The target is the antitoxin SocA-like Panacea domain-containing protein.

Target sequence: MNSIHDIADYIISRVKSEDNSASLINLKLQKLLYYVQAWSYGINKKPMFTGEFEAWIHGPVNRSIYDRFNATKYLYSEINLDDCINKDVALSPEDAEFVDFILENYLKYSGAELERLSHSETPWVKTRGDLGNNERCDNIISSRLMEEFYGKKWEEINA

Starting minibinder sequence: MVKVSKLSDEEFESYLEDAKKKMSDEEFYDFVLDNIDEYAKKLRKKGDKKGLKFLDELYDKLF

Predicted starting complex, target first:
Amino acid sequence: MNSIHDIADYIISRVKSEDNSASLINLKLQKLLYYVQAWSYGINKKPMFTGEFEAWIHGPVNRSIYDRFNATKYLYSEINLDDCINKDVALSPEDAEFVDFILENYLKYSGAELERLSHSETPWVKTRGDLGNNERCDNIISSRLMEEFYGKKWEEINA
Amino acid sequence: MVKVSKLSDEEFESYLEDAKKKMSDEEFYDFVLDNIDEYAKKLRKKGDKKGLKFLDELYDKLF
């Protein structure tokens, strides 16, 4: 089972090693990690990595990744290759293929666009419940919500 | 259409606060997200860490 930090370093390395001009802000990294996990639940019925996402104001956030960057980065700060713990992280061929598939579909969006997208989707919305948009919480987005919502989306795409 | 990249932090804040008064909550949310990326890009190019901190605080203030 991968750690979320291994997946994060894989993503940073992929984005920054191939095109150093490509933007990857702190906000966007969190959302990409969310979509890797969310679609892994939807498509593969299992997590890609250990760790949970909380339904924060700016969309889904993993607290361990937040803690890793919160001393040196703000929400719209750029993440660079030298921020990796392990630039040479290796994923299994199957896991790398899945992460690359997610990146191919989501890298075109800005961090803010991904935030907007997550705010429109059931897992974040239901986990927020009756909270206002500016009310903070640490409510965990359940694997069941991700599996149901993204699984249904996957079926619709393949129908 | 204002080029937000030319605004100071204070001018950007005023620009968003004025827009908030003229729009529905849904329209304003989209307006902020459309403009904040461009403004943040300027701040990153300048290495303006103080400005990036300001943006985190501003977003929380507006919503």

All structures and outcomes are computed rather than measured, with each effect obtained by comparing predicted interfaces.

## Design 1: positions 30 and 44

Swapping D to N at position 30 and R to E at position 44 gives a binder that greatly underperforms its parent, the starting design, in silico. In the parent, these helix 2 residues form salt bridges, D30 with target R116 and R44 with target E78. The variant has no reliable pose. Repulsion between binder E44 and target E78 is plausible, but the swaps are not separated here.

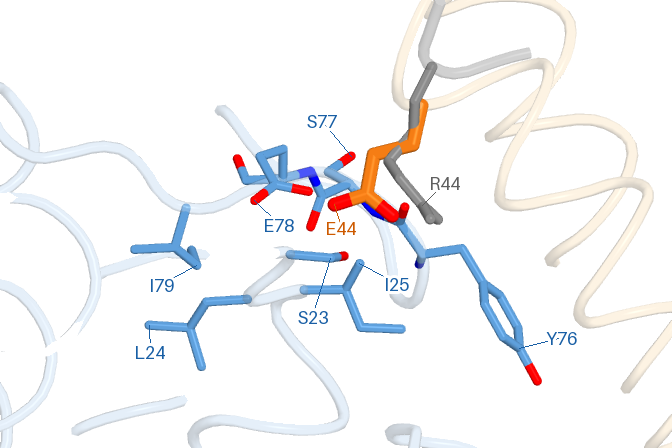
R to E at position 44, overlaid on the parent's pose, with the old side chain gray, the new one orange and target residues including I25, Y76 and E78 blue. Dashes in these pictures mark polar contacts in a single prediction; the text follows the consensus of the predictions, so the two can differ.

## Design 2: positions 33 and 59

With L to Y at position 33 and Y to N at position 59, the design falls far below the parent. Binder L33 in helix 2 originally rests against target A112 and R116, while binder Y59 in helix 3 meets target H58 and hydrogen-bonds to E115. The variant cannot be placed with confidence; crowding at 33, lost reach at 59 or both could be responsible.

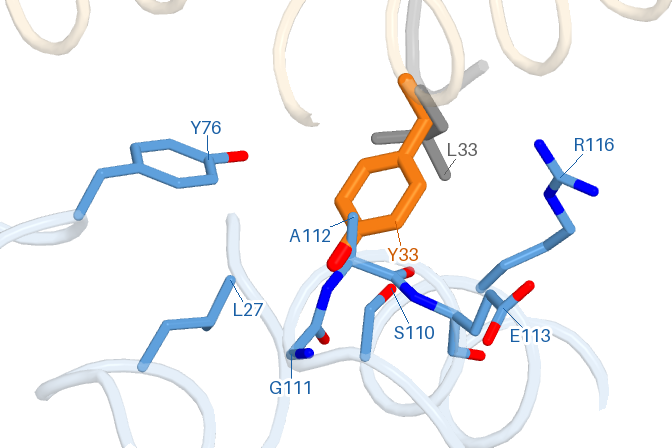
L to Y at position 33, overlaid on the parent's pose, with target Y76, A112 and R116.

## Design 3: position 52

L to N at position 52 underperforms by a wide margin. The parent's helix 3 leucine nestles against target Y74, Y76 and S77. A polar amide probably suits this largely aromatic surface poorly, although the new pose is too uncertain to interpret.

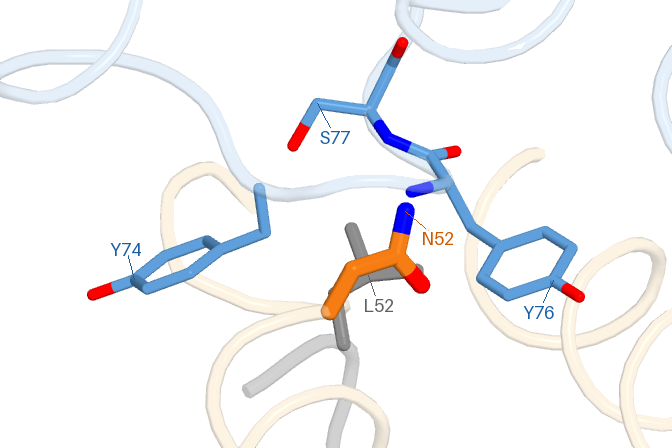
L to N at position 52, with target Y74, Y76 and S77.

## Design 4: positions 37 and 59

Pairing D to P at position 37 with Y to F at position 59 causes a large drop in silico. The parent has hydrogen bonds from D37 to target S110 and from Y59 to target E115, which neither new side chain can make. Proline may also distort helix 2. No dependable pose emerges, and neither swap can be singled out.

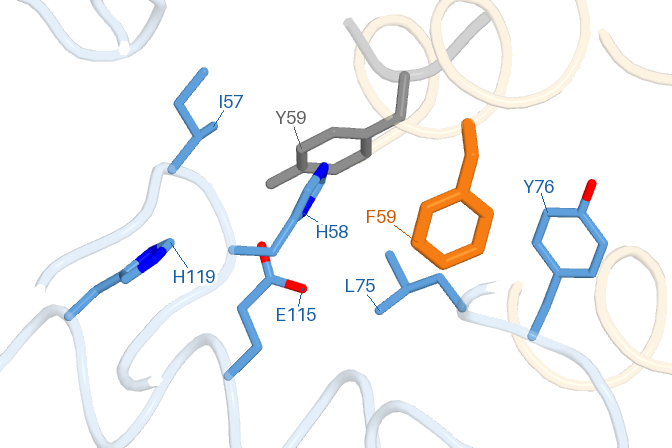
Y to F at position 59, with target I57, H58 and E115.

## Design 5: positions 30 and 49

D to N at position 30 together with K to E at position 49 outperforms the parent, and both swaps are carried forward. Binder N30 hydrogen-bonds to target R116 in place of the salt bridge. In helix 3, binder K49 only grazes target Y74, and E49 similarly skims target Y74 and S77. These contacts do not explain the gain, but the result points to E44 as the likelier problem in design 1.

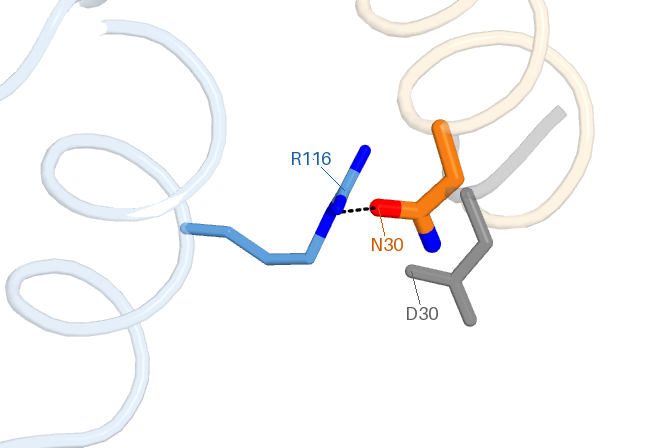
D to N at position 30, with target R116.

## Design 6: position 56

Against the new parent, D to W at position 56 underperforms severely. Binder D56 in helix 3 lies against target Y74 and L75 and hydrogen-bonds to the L75 backbone. Tryptophan keeps both neighbours and reaches target Y66, but loses that bond. The added surface apparently cannot replace a well-placed polar interaction.

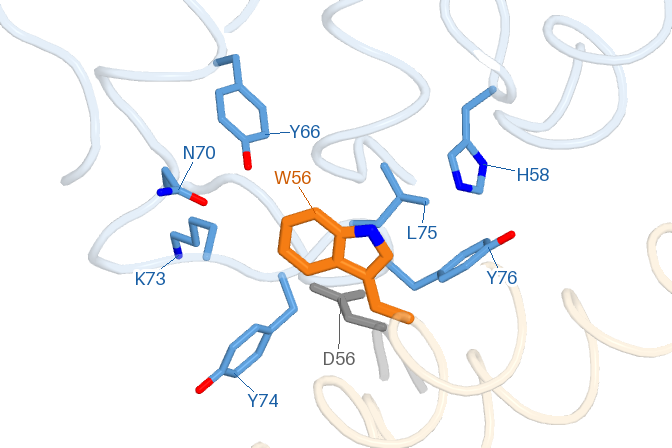
D to W at position 56, with target Y66, Y74 and L75.

## Design 7: position 56

D to A at position 56 underperforms the parent. Alanine loses the backbone hydrogen bond and scarcely reaches target Y74 and L75. The drop is smaller than with tryptophan, suggesting that losing aspartate's interactions is costly and that excess bulk adds a further penalty.

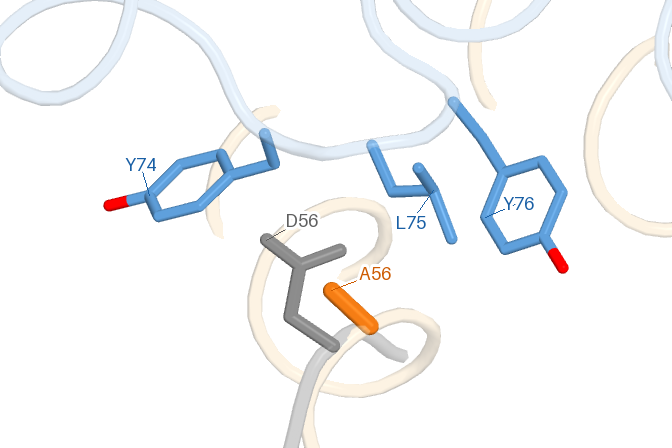
D to A at position 56, with target Y74, L75 and Y76.

## Design 8: position 44

The design carrying R to L at position 44 underperforms in silico. Binder R44 stretches across target I25, S77 and E78, bonding to the Y76 backbone and pairing with the charge of E78. Leucine retains only the packing against target S77 and E78, so the lost reach and polar bonds are likely causes. Elsewhere, binder D37 comes near the like-charged target E113.

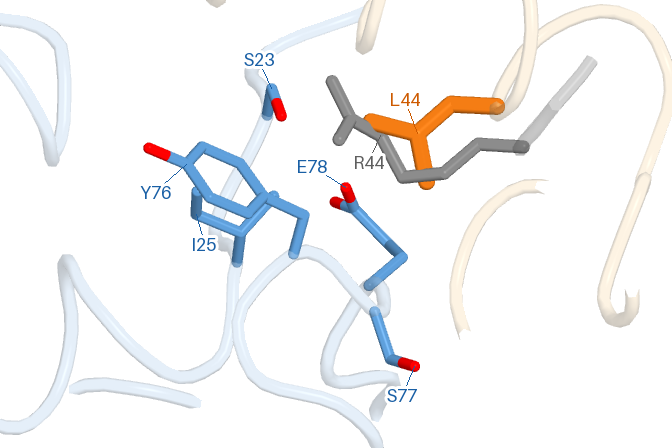
R to L at position 44, with target I25, Y76, S77 and E78.

## Design 9: position 59

Y to R at position 59 outperforms the parent and is kept. In this parent, the tyrosine leans on target I57 and H58. Arginine stays against H58 while adding a hydrogen bond to target Y76 and a salt bridge with target E115. A long, positive side chain seems well matched to this acidic neighbour, even though binder N30 loses its hydrogen bond to target R116.

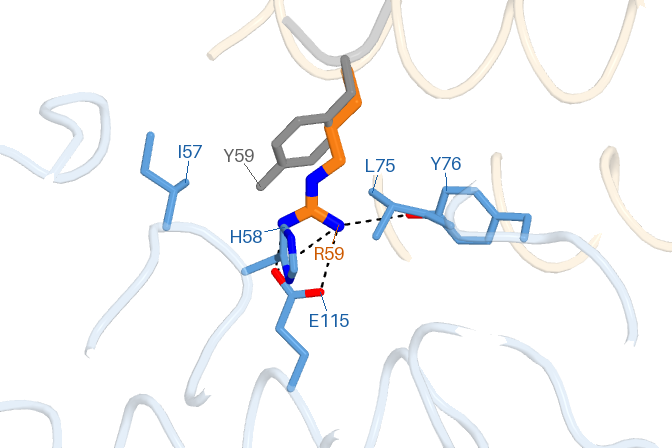
Y to R at position 59, with target H58, Y76 and E115.

## Design 10: position 52

L to F at position 52 leaves the design far behind the updated parent. Phenylalanine contacts target Y74, Y76 and S77, as leucine does. However, binder A40 separates from target Y76, and binder R44 loses its contact with target S77 and its bond to the Y76 backbone. The larger ring may wedge helix 2 away from this loop.

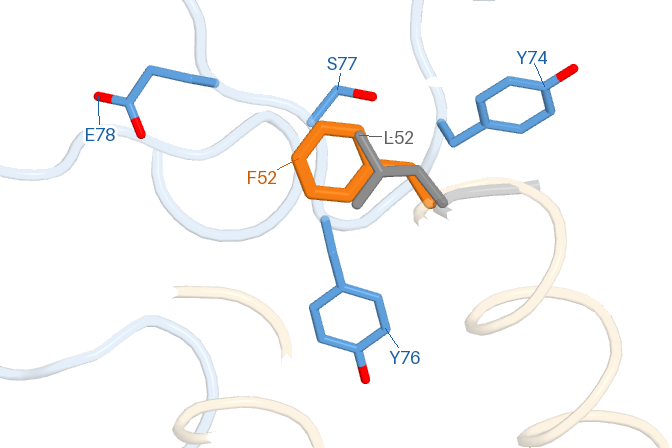
L to F at position 52, with target Y74, Y76 and S77.

## Design 11: position 33

Swapping L to G at position 33 underperforms. The parent's leucine lies along target E115 and R116, whereas glycine only brushes target A112. New hydrogen bonds from binder D37 to target S110 and binder R59 to target H58 do not compensate. Lost packing and glycine's low helix propensity could both contribute.

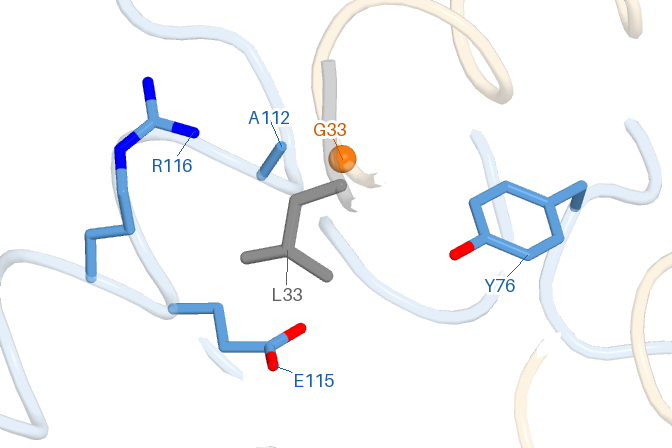
L to G at position 33, with target A112, E115 and R116.

## Design 12: position 53

A large loss in silico follows K to V at position 53. Both side chains touch target Y74 from helix 3, so the contacts leave the result unexplained. Valine is shorter and less favorable in helices, which may matter.

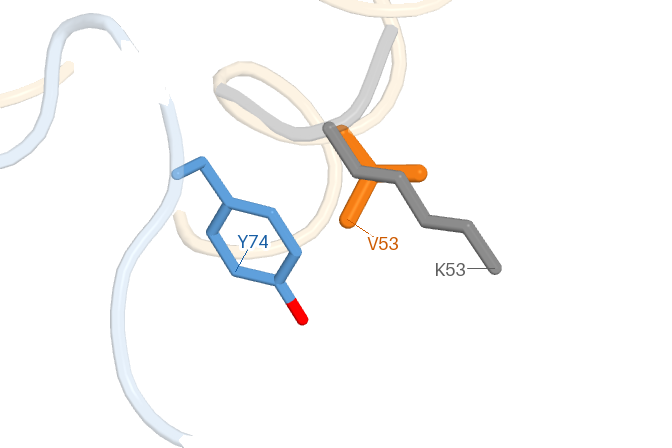
K to V at position 53, with target Y74.

## Design 13: position 33

L to R at position 33 strongly underperforms the parent. Leucine's packing against target E115 and R116 gives way to arginine's against A112 and R116. This puts a positive charge beside target R116, and repulsion probably outweighs the contacts gained by binder R59 and F63.

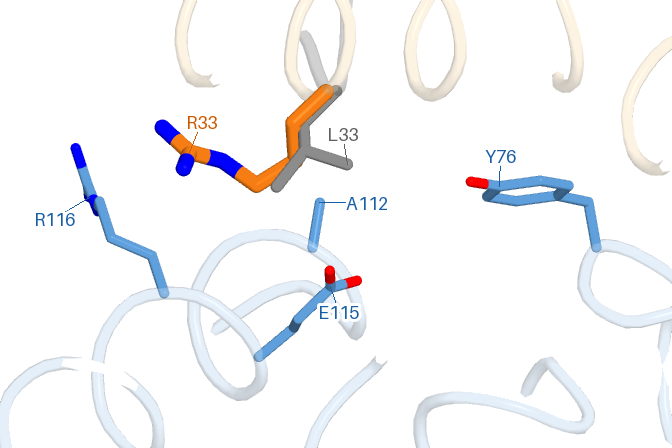
L to R at position 33, with target A112, E115 and R116.

## Design 14: position 44

With R to M at position 44, the design underperforms by a large margin. Methionine reaches target I25 and E78 but lacks arginine's salt bridge to E78 and hydrogen bond to the Y76 backbone. Taken with the leucine result, this suggests that nonpolar packing alone is insufficient here.

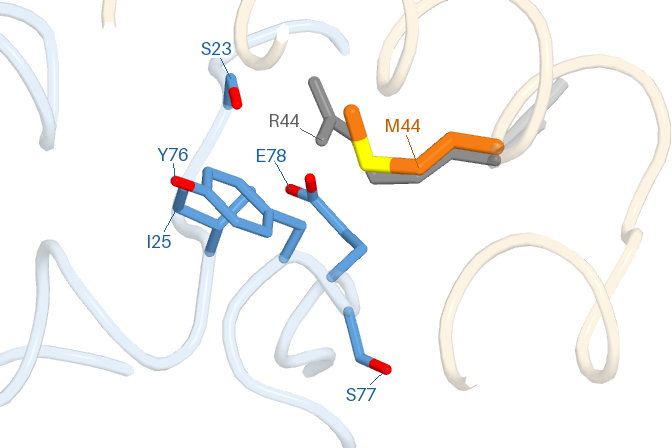
R to M at position 44, with target I25, Y76 and E78.

## Design 15: position 56

D to W at position 56, now on the parent containing R59, underperforms heavily. Tryptophan again gains target Y66 while giving up the bond to the target L75 backbone, and binder A40 also loses contact with target Y76. The penalty therefore holds in both backgrounds.

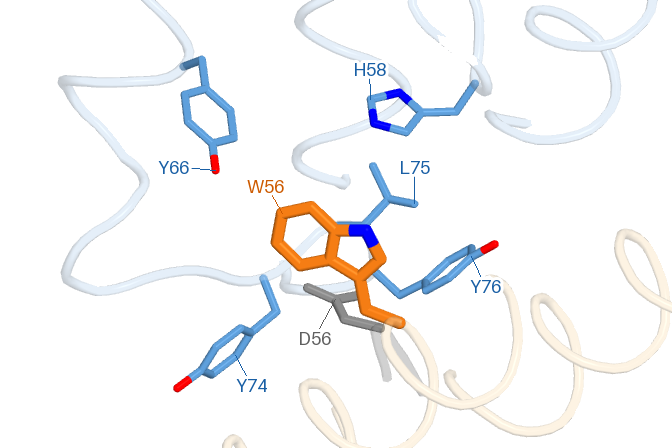
D to W at position 56, with target Y66, Y74, L75 and Y76.

## Design 16: position 29

Y to N at position 29 falls far short of the parent in silico. From helix 2, binder Y29 rests on target H119 and hydrogen-bonds to both H119 and E115. Asparagine makes only a glancing contact with target N133. Although polar, it appears too short to stand in for tyrosine's ring and hydroxyl.

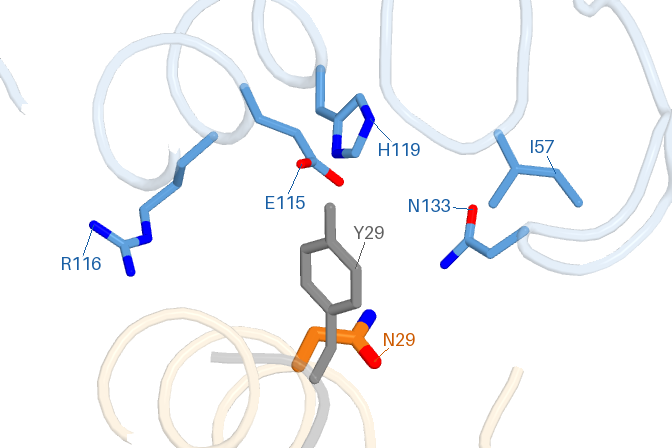
Y to N at position 29, with target E115, H119 and N133.

## Design 17: positions 33 and 52

Combining L to I at position 33 with L to N at position 52 underperforms the parent. Binder I33 keeps target E115 but trades R116 for A112, and binder N52 keeps target Y74 and Y76 but loses S77. Binder R44 now hydrogen-bonds to target S23 instead of the Y76 backbone. Design 3 makes N52 a suspect, though its drop was larger and on a different parent, and the effect of I33 is not isolated.

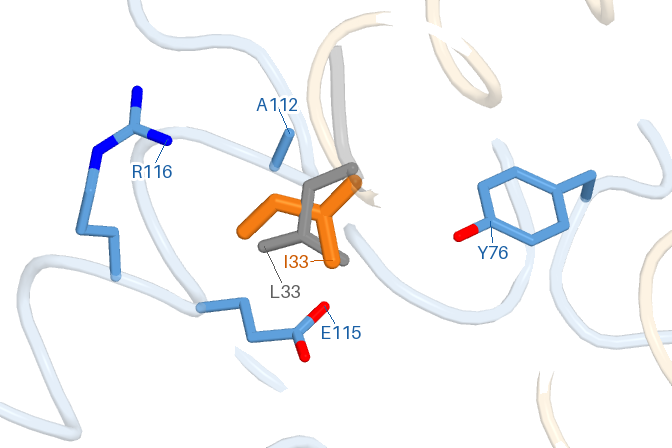
L to I at position 33, with target A112, E115 and R116.

## Design 18: position 32

V to F at position 32 outperforms the parent in silico and is retained. The helix 2 valine has no consistent target contact, and phenylalanine just grazes target Y76. Hydrogen bonds appear from the binder D25 backbone to target N133, binder Y29 to the target I57 backbone, and binder N30 to target R116. Those from binder Y29 to target H119 and the binder F63 backbone to target N134 disappear. The benefit may be indirect, through a shift in how the helix sits.

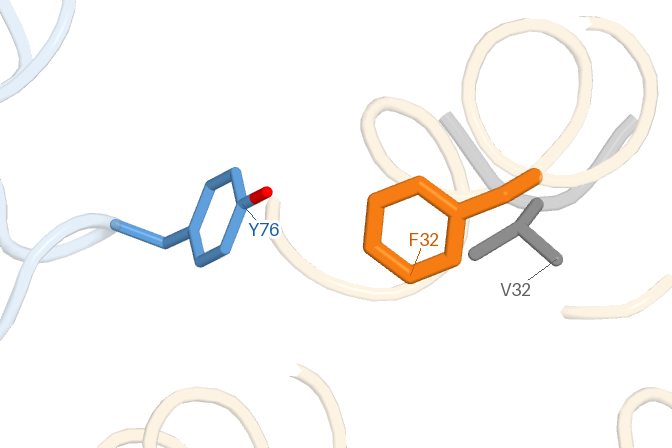
V to F at position 32, with target Y76.

## Final design

Design 18 is the best overall and far outperforms the start in silico. It carries D to N at position 30, V to F at position 32, K to E at position 49 and Y to R at position 59.

Final sequence: MVKVSKLSDEEFESYLEDAKKKMSDEEFYNFFLDNIDEYAKKLRKKGDEKGLKFLDELRDKLF

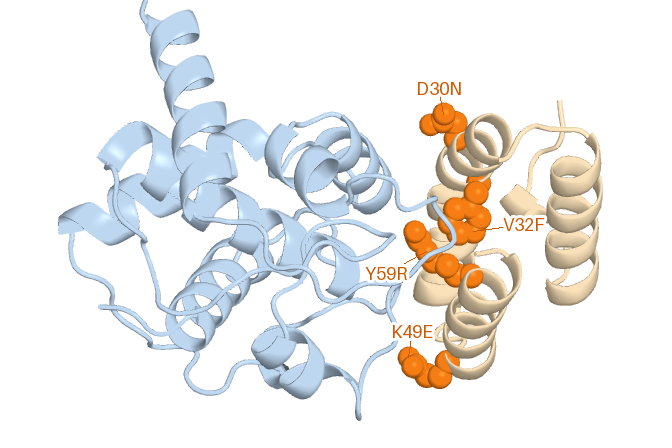
The final complex, with the target pale blue, the binder pale orange and side chains that differ from the start as orange spheres.

## What the predictions favor

At the target loop from Y74 to E78, the predictions favor precise polar bonds around closely fitted packing. Binder position 44 prefers arginine, which engages target E78 and the Y76 backbone, and position 56 prefers aspartate, which bonds to the target L75 backbone. Against the target's tyrosines, binder position 52 suits a medium-sized aliphatic leucine, and position 53 does better with lysine than valine.

Along the target helix from A112 to H119, the favored binder residues are a long, hydrogen-bonding aromatic at 29, leucine at 33 and arginine at 59 opposite target E115. Phenylalanine at 32 helps with little direct contact, while the benefit of binder N30 and E49 is seen only as a pair. Binder D34 and D60 form modelled salt bridges with target R116 and R136, respectively, but are untested.

The predictions disfavor nonpolar or probably acidic residues at 44, asparagine or a bulky ring at 52, and replacements at 56 that forfeit the backbone bond. They also argue against shortening the side chain at 29, and against glycine or a positive charge at 33, beside target R116.